# A minibinder against a DUF4298 domain

The surface this binder covers on its target, a DUF4298 domain-containing protein from Pseudomonadota, is mostly helical. Aromatic side chains fill the middle, with acidic residues at either end. The binder, 74 residues long, lays its first helix along this surface, while its second makes sparser contacts alongside. All structures and binding outcomes here are computed, and none comes from an experiment.

Target sequence: MLSEQRLQQIAKMENILNQAEALMAEMEALQEKWQALQPEMGELFEYYFNGDWREDYAAFDEGEIPAGTPCGVLSEDAVYNLVASQQGIAETWIELAEKVQK

Starting binder: NSLREARKKLLEKEIELLKIMKSDFEWRYDRVVKKYNEGGGANSEEYEAKMAHLESMIKLADSEIASAREKLAQ

A model of the two together, with the target as the first chain:
């Protein structure tokens, strides 16, 4: 029979393993969703950086968009915040990859 | 190595995007000033709030560019 101290250590390690496995499954699911959304995010960024965003913003600013039209994409900060968020997440994941290297 | 190169490319892209986004904030700032002046200063509280917000976003973009450049120098 193993000591109570060794059994407590086994239980602690089992709990850590269970938490780590659950977290890895969640990360894999989120990564798949992020990868799948990349073409559509690319379309949004093309619209903003190289497309009609400024013209549509000016039309919005002049009251030329019908009331009730969802246009949060033309809000002052929406695309900026999205770009900044993606860049920050990508930077952190590079840091995590560096920590995992053998 | 490949992770170091990936980090540098990410930072270089960030700086490029921040410069363009800063230019968009500046363009919007100029529009707000123009509308305020064309209206003879009417609705000053609304226009001043918009100008202050855009100024804060321009400063934030400059700060983030500086931070990214510092990281590249390391």

Substitutions are always in the binder. Each mutant is made from the parent, the best design up to that point, and compared with it.

## Around target Y80

On this prediction, H53I weakens binding. H53, on the second helix, hydrogen-bonds to target D77, whereas isoleucine finds no lasting partner. The binder also loses its links from E64 to target Y80 and from K71 to target E91. A side chain able to pair with the acidic loop seems useful at 53.

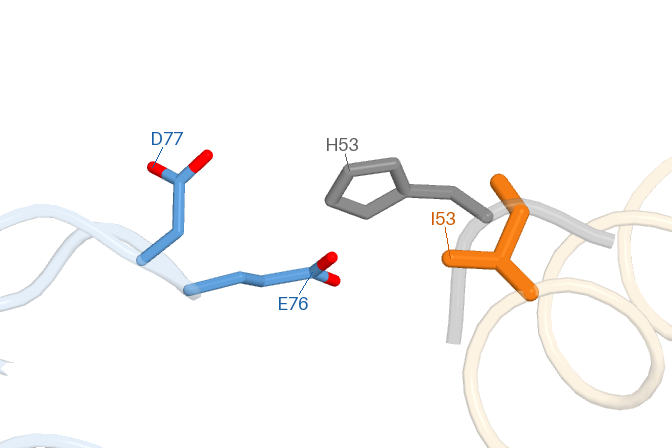
H53I near target E76 and D77, with the old side chain in gray, the new one in orange and target residues in blue. Each close-up shows one of several predicted models, with close polar atoms joined by dashes; only those that persist from model to model count as bonds in the text.

Under I20A+H53K+L60V, the modelled affinity hardly moves. A20 still reaches target F49, V60 loses the contact leucine made with target Y80, and K53 trades the hydrogen bond to target D77 for a salt bridge with neighboring E76. Lysine may preserve a hold on the loop that isoleucine could not, though the accompanying substitutions blur the comparison.

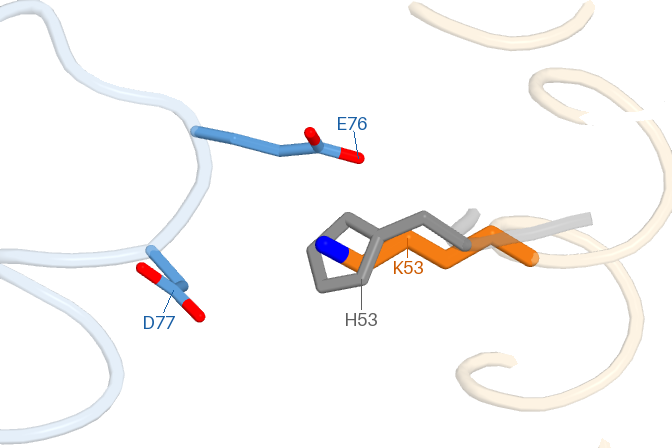
H53K with target E76 and D77.

It would seem that L3F+F25V+R31K leaves the predicted affinity lower. In the parent, L3 lies against target A97, E98 and Q101, F25 meets target Y80, and R31 forms salt bridges with target D61 and E62. The mutant cannot be placed reliably on the target, so there are no new contacts to interpret and no way to single out a cause.

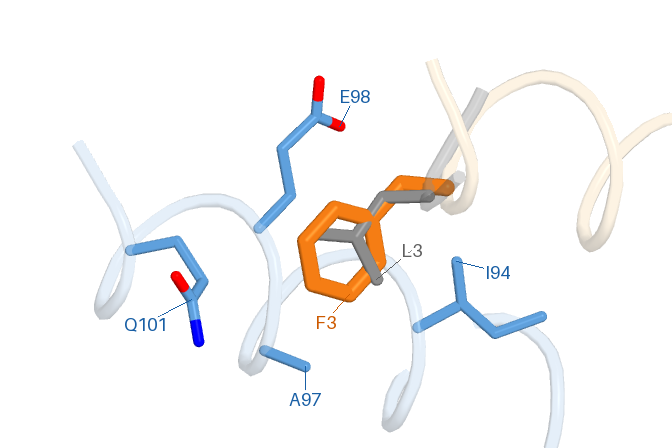
L3F with target I94, A97, E98 and Q101.

Introduced into the parent, M21S produces no real change in computed binding. Methionine sits centrally among target Y48, F49, Y80 and V83; serine touches only Y80, and binder D24 loses its hydrogen bond to target Y48. I would expect that to cost something, and the contacts do not explain why it is tolerated.

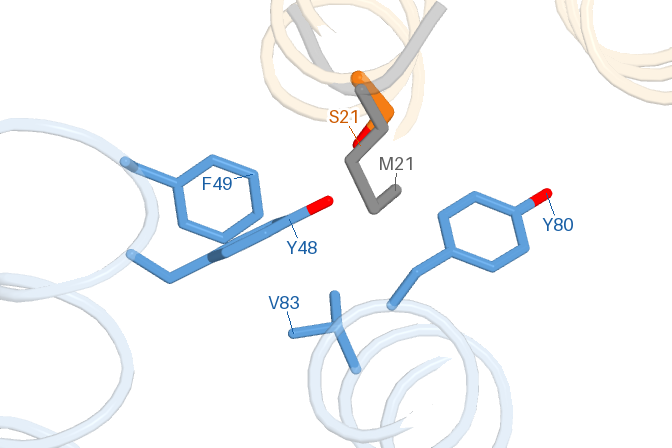
M21S with target Y48, F49, Y80 and V83.

## The first helix, from target I94 to R54

With A6S, the predicted affinity stays about where it was. Alanine and serine both only graze target I94, although binder R7 slips off that residue in the mutant. Position 6 is peripheral enough that a hydroxyl apparently matters little.

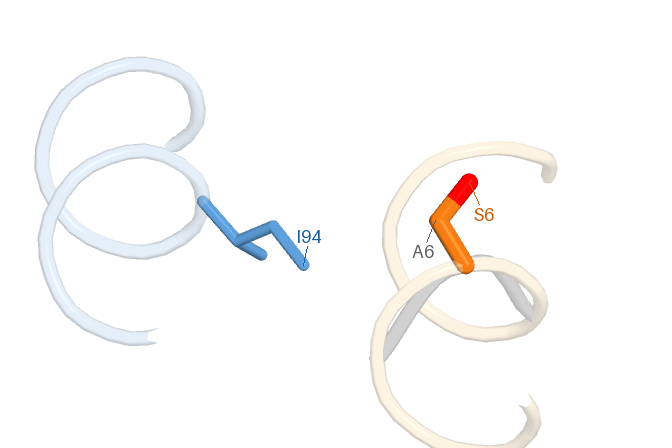
A6S beside target I94.

Judged against the parent, the L10M+L11I+E14M mutant's modelled hold is neither firmer nor looser. M10 keeps leucine's contacts with target A90, E91 and I94 and rests against Q87, but loses the backbone hydrogen bond to it. Position 11 remains marginal. M14 removes an acid that lay close to target E91 and reaches V83 and Q87, which looks favorable, yet the set brings no net benefit.

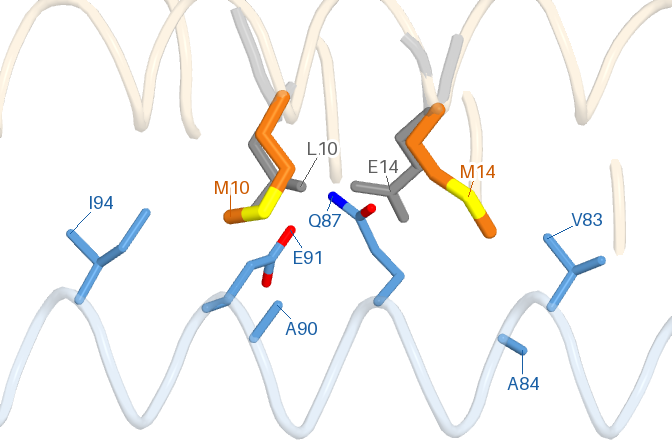
L10M and E14M with target V83, A84, Q87, A90, E91 and I94.

The prediction for D24Y is weaker binding. Aspartate hydrogen-bonds to target Y48 and forms a salt bridge with R54. Tyrosine gives these up to lie against target W53 and bond to the backbone of E76, while binder S23 loses its bond to R54 as well. The ring's new contacts probably cannot replace a compact carboxylate matched to a positive charge.

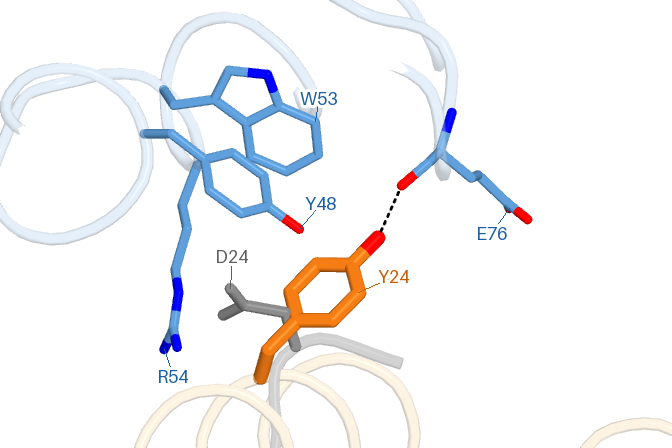
D24Y with target Y48, W53, R54 and E76.

Under L3Q+A6L+L17I, the computed affinity moves downward. Q3 stays against target E98 and hydrogen-bonds to Q101, but leaves A97. L6 makes fuller contact with target I94 than alanine did, and I17 adds target V83 to the existing contact with F49. Losing nonpolar cover over A97 could matter, but these substitutions cannot be separated.

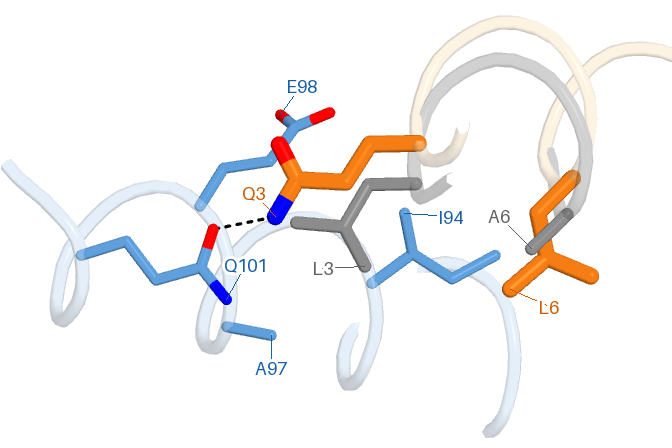
L3Q and A6L with target I94, A97, E98 and Q101.

R7Y would seem to leave the predicted affinity much as it was. Arginine touches target I94 and forms salt bridges with E95 and E98; tyrosine keeps I94 and leans on E91 instead, and binder L18 comes into contact with target Y80. Either those salt bridges contribute little or the new packing offsets their loss.

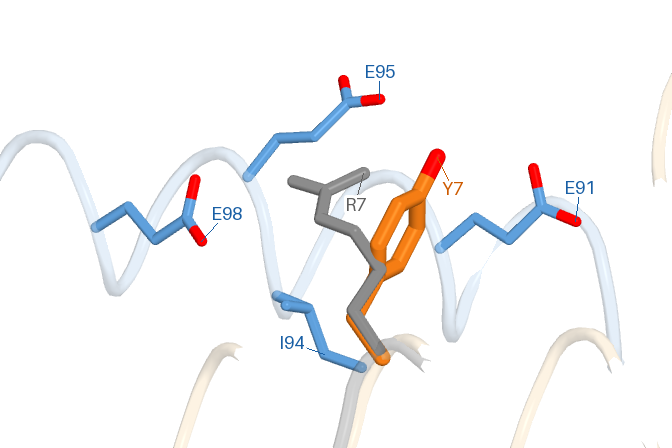
R7Y with target E91, I94, E95 and E98.

Introduced into the parent, L17R produces a gain in predicted binding. Arginine lies against target F49, as leucine did. The differences appear nearby, where binder L10 and E14 settle against target Q87 and E14 hydrogen-bonds to it, although binder E64 loses its bond to target Y80. Arginine can offer an aromatic ring both a long aliphatic stem and a cation, but the gain may also be indirect. This mutant becomes the parent.

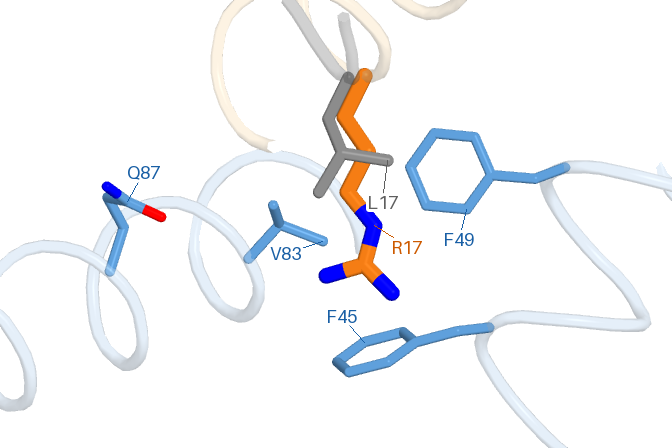
L17R with target F45, F49, V83 and Q87.

With E14Y, the modelled affinity rises. Glutamate bonded to target Q87 but sat near the like charge of E91. Tyrosine removes that charge and spreads over target V83, A84 and Q87, while binder R17 now reaches target F45 too. Methionine also removed the charge, in a combination that gained nothing, so the ring's broader coverage may be what counts. E14Y is carried forward with L17R.

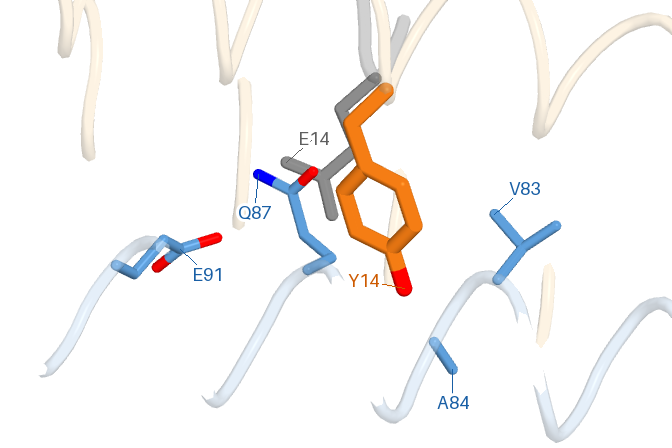
E14Y with target V83, A84, Q87 and E91.

## The edge at target D61 and back along the helix

Judged against this parent, the R31Q mutant's predicted hold is far looser. Arginine lies across target A58 and D61 and forms salt bridges with D61 and E62. Glutamine, shorter and neutral, keeps no persistent contact, and binder K35 loses its hydrogen bond to the backbone of D61. This end of the helix appears to depend on arginine's reach and charge.

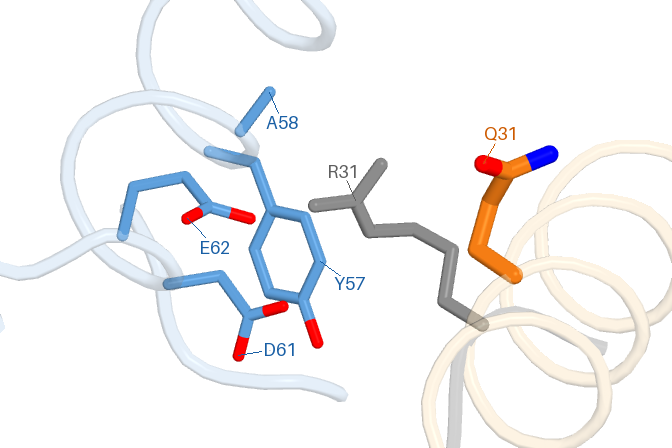
R31Q with target Y57, A58, D61 and E62.

On this prediction, W27F makes little difference to binding. Phenylalanine rests against target R54 and Y57 just as tryptophan does. Binder R31 picks up target Y57, while K35 loses its salt bridge to target E62. The smaller aromatic ring seems sufficient, but the parent keeps W27.

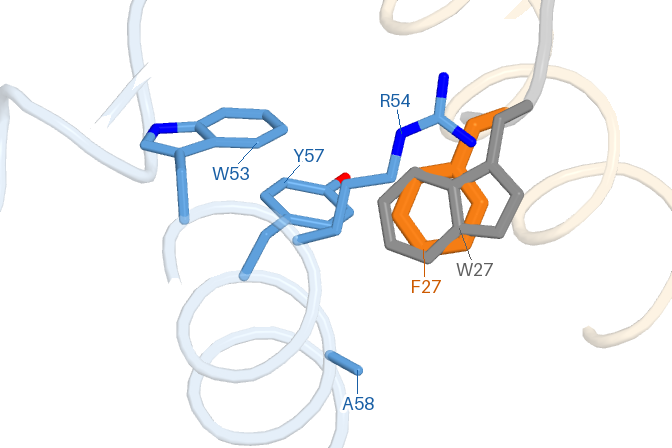
W27F with target W53, R54, Y57 and A58.

Under R31V, the computed affinity declines. Valine only brushes target D61 and cannot replace arginine's salt bridges to D61 and E62. Hydrogen bonds from binder S23 to target R54 and from K35 to the D61 backbone also go. Again the missing charge and length are the likely cause, though the contacts do not show why valine costs less than glutamine.

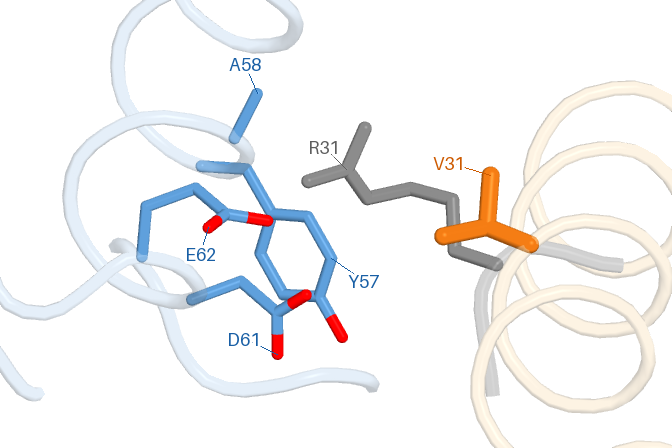
R31V with target Y57, A58, D61 and E62.

It would seem that A6V+R7K+R28M leaves the predicted affinity higher. V6 skims target I94 as alanine did, and K7 keeps arginine's contact there. M28 occupies the same site as R28, against target W53, Y57 and E76, without the hydrogen bond to the E76 backbone. An uncharged, flexible chain may suit these aromatic surroundings, but no mutant isolates it and the contacts show no obvious gain. All three substitutions enter the parent.

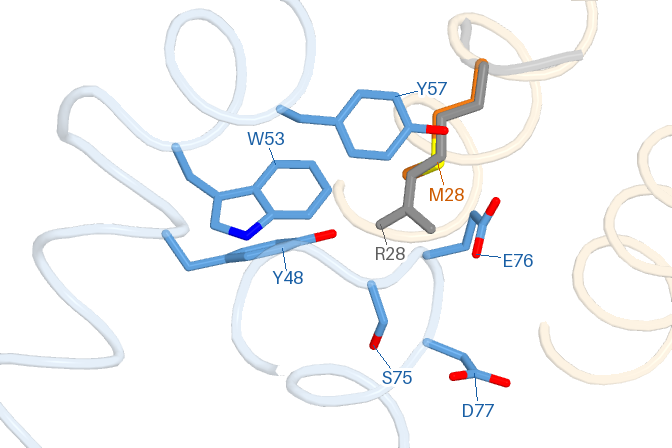
R28M with target Y48, W53, Y57, S75, E76 and D77.

Placed in the new parent, R31Y produces a loss in modelled binding. Tyrosine is long enough to contact target A58 and D61, and it hydrogen-bonds to D61, E62 and the backbone of A58. Arginine's salt bridges are gone, however, and binder K35 loses its links to D61. Since even this well-connected neutral residue falls short, positive charge is probably what the site rewards.

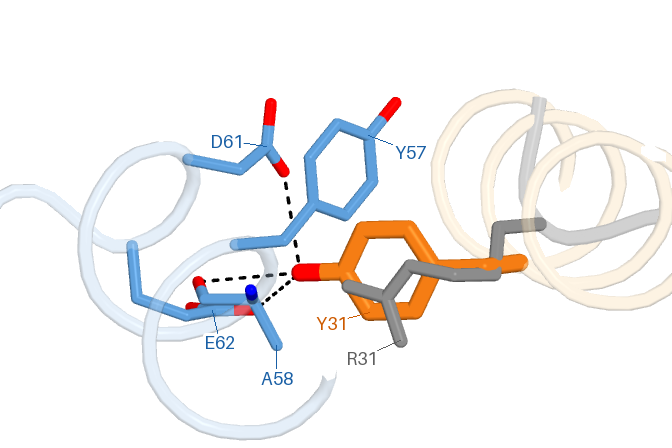
R31Y with target Y57, A58, D61 and E62.

With L11F+R17E+M28L, the predicted affinity falls. F11 makes real contact with target E91, which leucine only grazed, and L28 keeps methionine's partners, target W53, Y57 and E76. E17 retains target F49 but loses F45. An anion is a poor partner for aromatic faces, which makes R17E my suspect, though it is not tested alone.

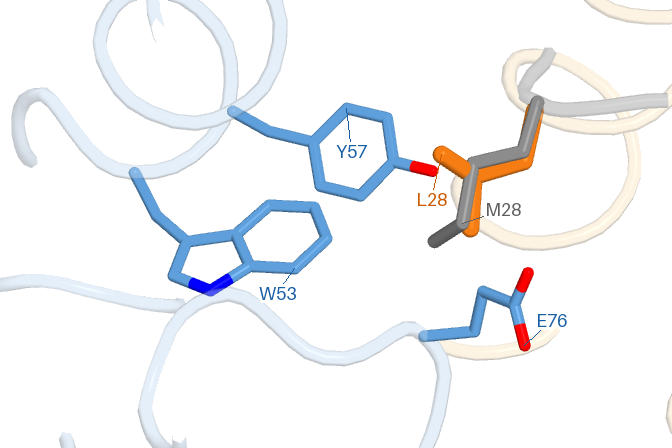
M28L with target W53, Y57 and E76.

Compared with the parent, the S23G mutant's computed hold is essentially the same. In this parent the hydrogen bond from position 23 to target R54 involves backbone, and it survives with glycine. The serine side chain therefore seems dispensable, though the parent retains it.

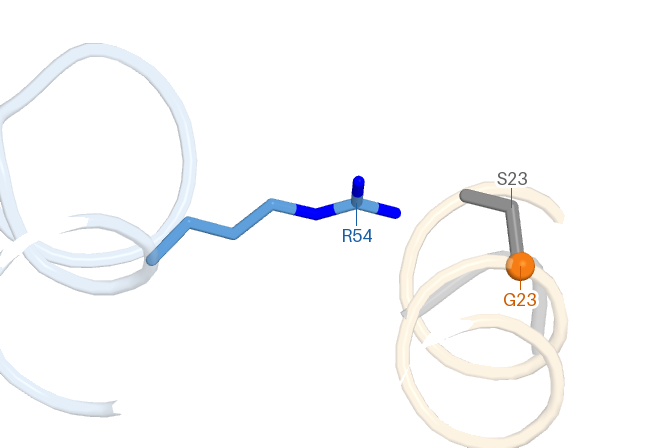
S23G beside target R54.

On this prediction, L3M+Y14N+A61G makes binding weaker. M3 shifts from target A97 and E98 to I94. N14 keeps target Q87 but gives up tyrosine's cover over V83 and A84, and G61, on the second helix, loses alanine's faint contact with target Y80. Binder L18 also leaves Y80. Losing the ring fits the earlier result at 14, but the shift at 3 or a helix-loosening glycine could contribute.

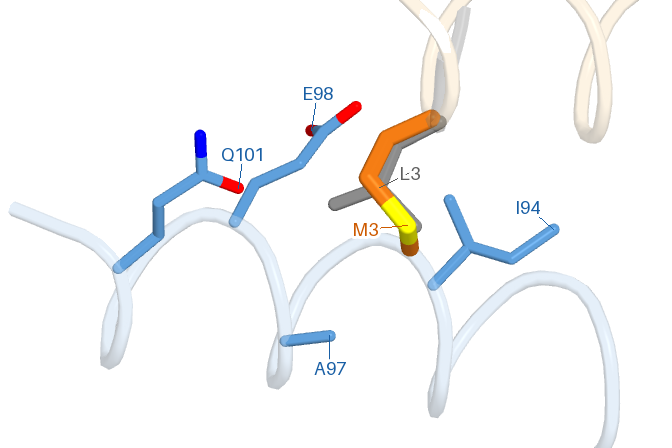
L3M with target I94, A97, E98 and Q101.

## The final complex

The best design carries A6V+R7K+E14Y+L17R+R28M. It is predicted to bind far better than the starting binder, and its interface is modelled with confidence.

Final binder: NSLREVKKKLLEKYIERLKIMKSDFEWMYDRVVKKYNEGGGANSEEYEAKMAHLESMIKLADSEIASAREKLAQ

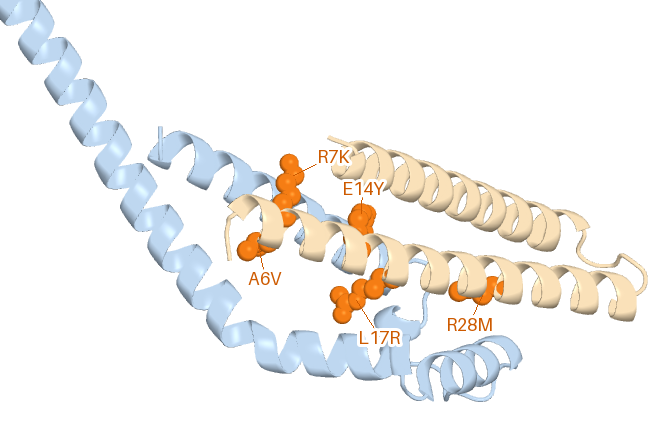
The final complex, with the target in pale blue, the binder in pale orange and side chains that differ from the start as orange spheres.

## What this target wants

The predictions favor a long helix with specific charges around a well-covered aromatic center. The clearest preference is for arginine at binder position 31, facing target D61 and E62 with K35 alongside; neutral replacements lose predicted affinity whether polar, aliphatic or aromatic. Position 24 favors aspartate over a bulky ring, pairing with target R54 and Y48. On the second helix, position 53 appears to need a partner for target E76 or D77, such as histidine or perhaps lysine.

In the middle, the predictions favor tyrosine at 14 over target V83, A84 and Q87, and arginine at 17 against target F45 and F49. Either tryptophan or phenylalanine serves at 27. Methionine at 28 fits beside target W53 and Y57, though its benefit is shared with the substitutions at 6 and 7 and cannot be apportioned. Those two positions tolerate some variation, as do 21 and 23, so a residue with many contacts is not necessarily essential.

The changes to avoid are neutralizing 31, putting a large aromatic at 24 and making 53 purely aliphatic. On weaker evidence, from combined substitutions only, the predictions also argue against an acid at 17, a small polar residue at 14 and replacing the leucine at 3.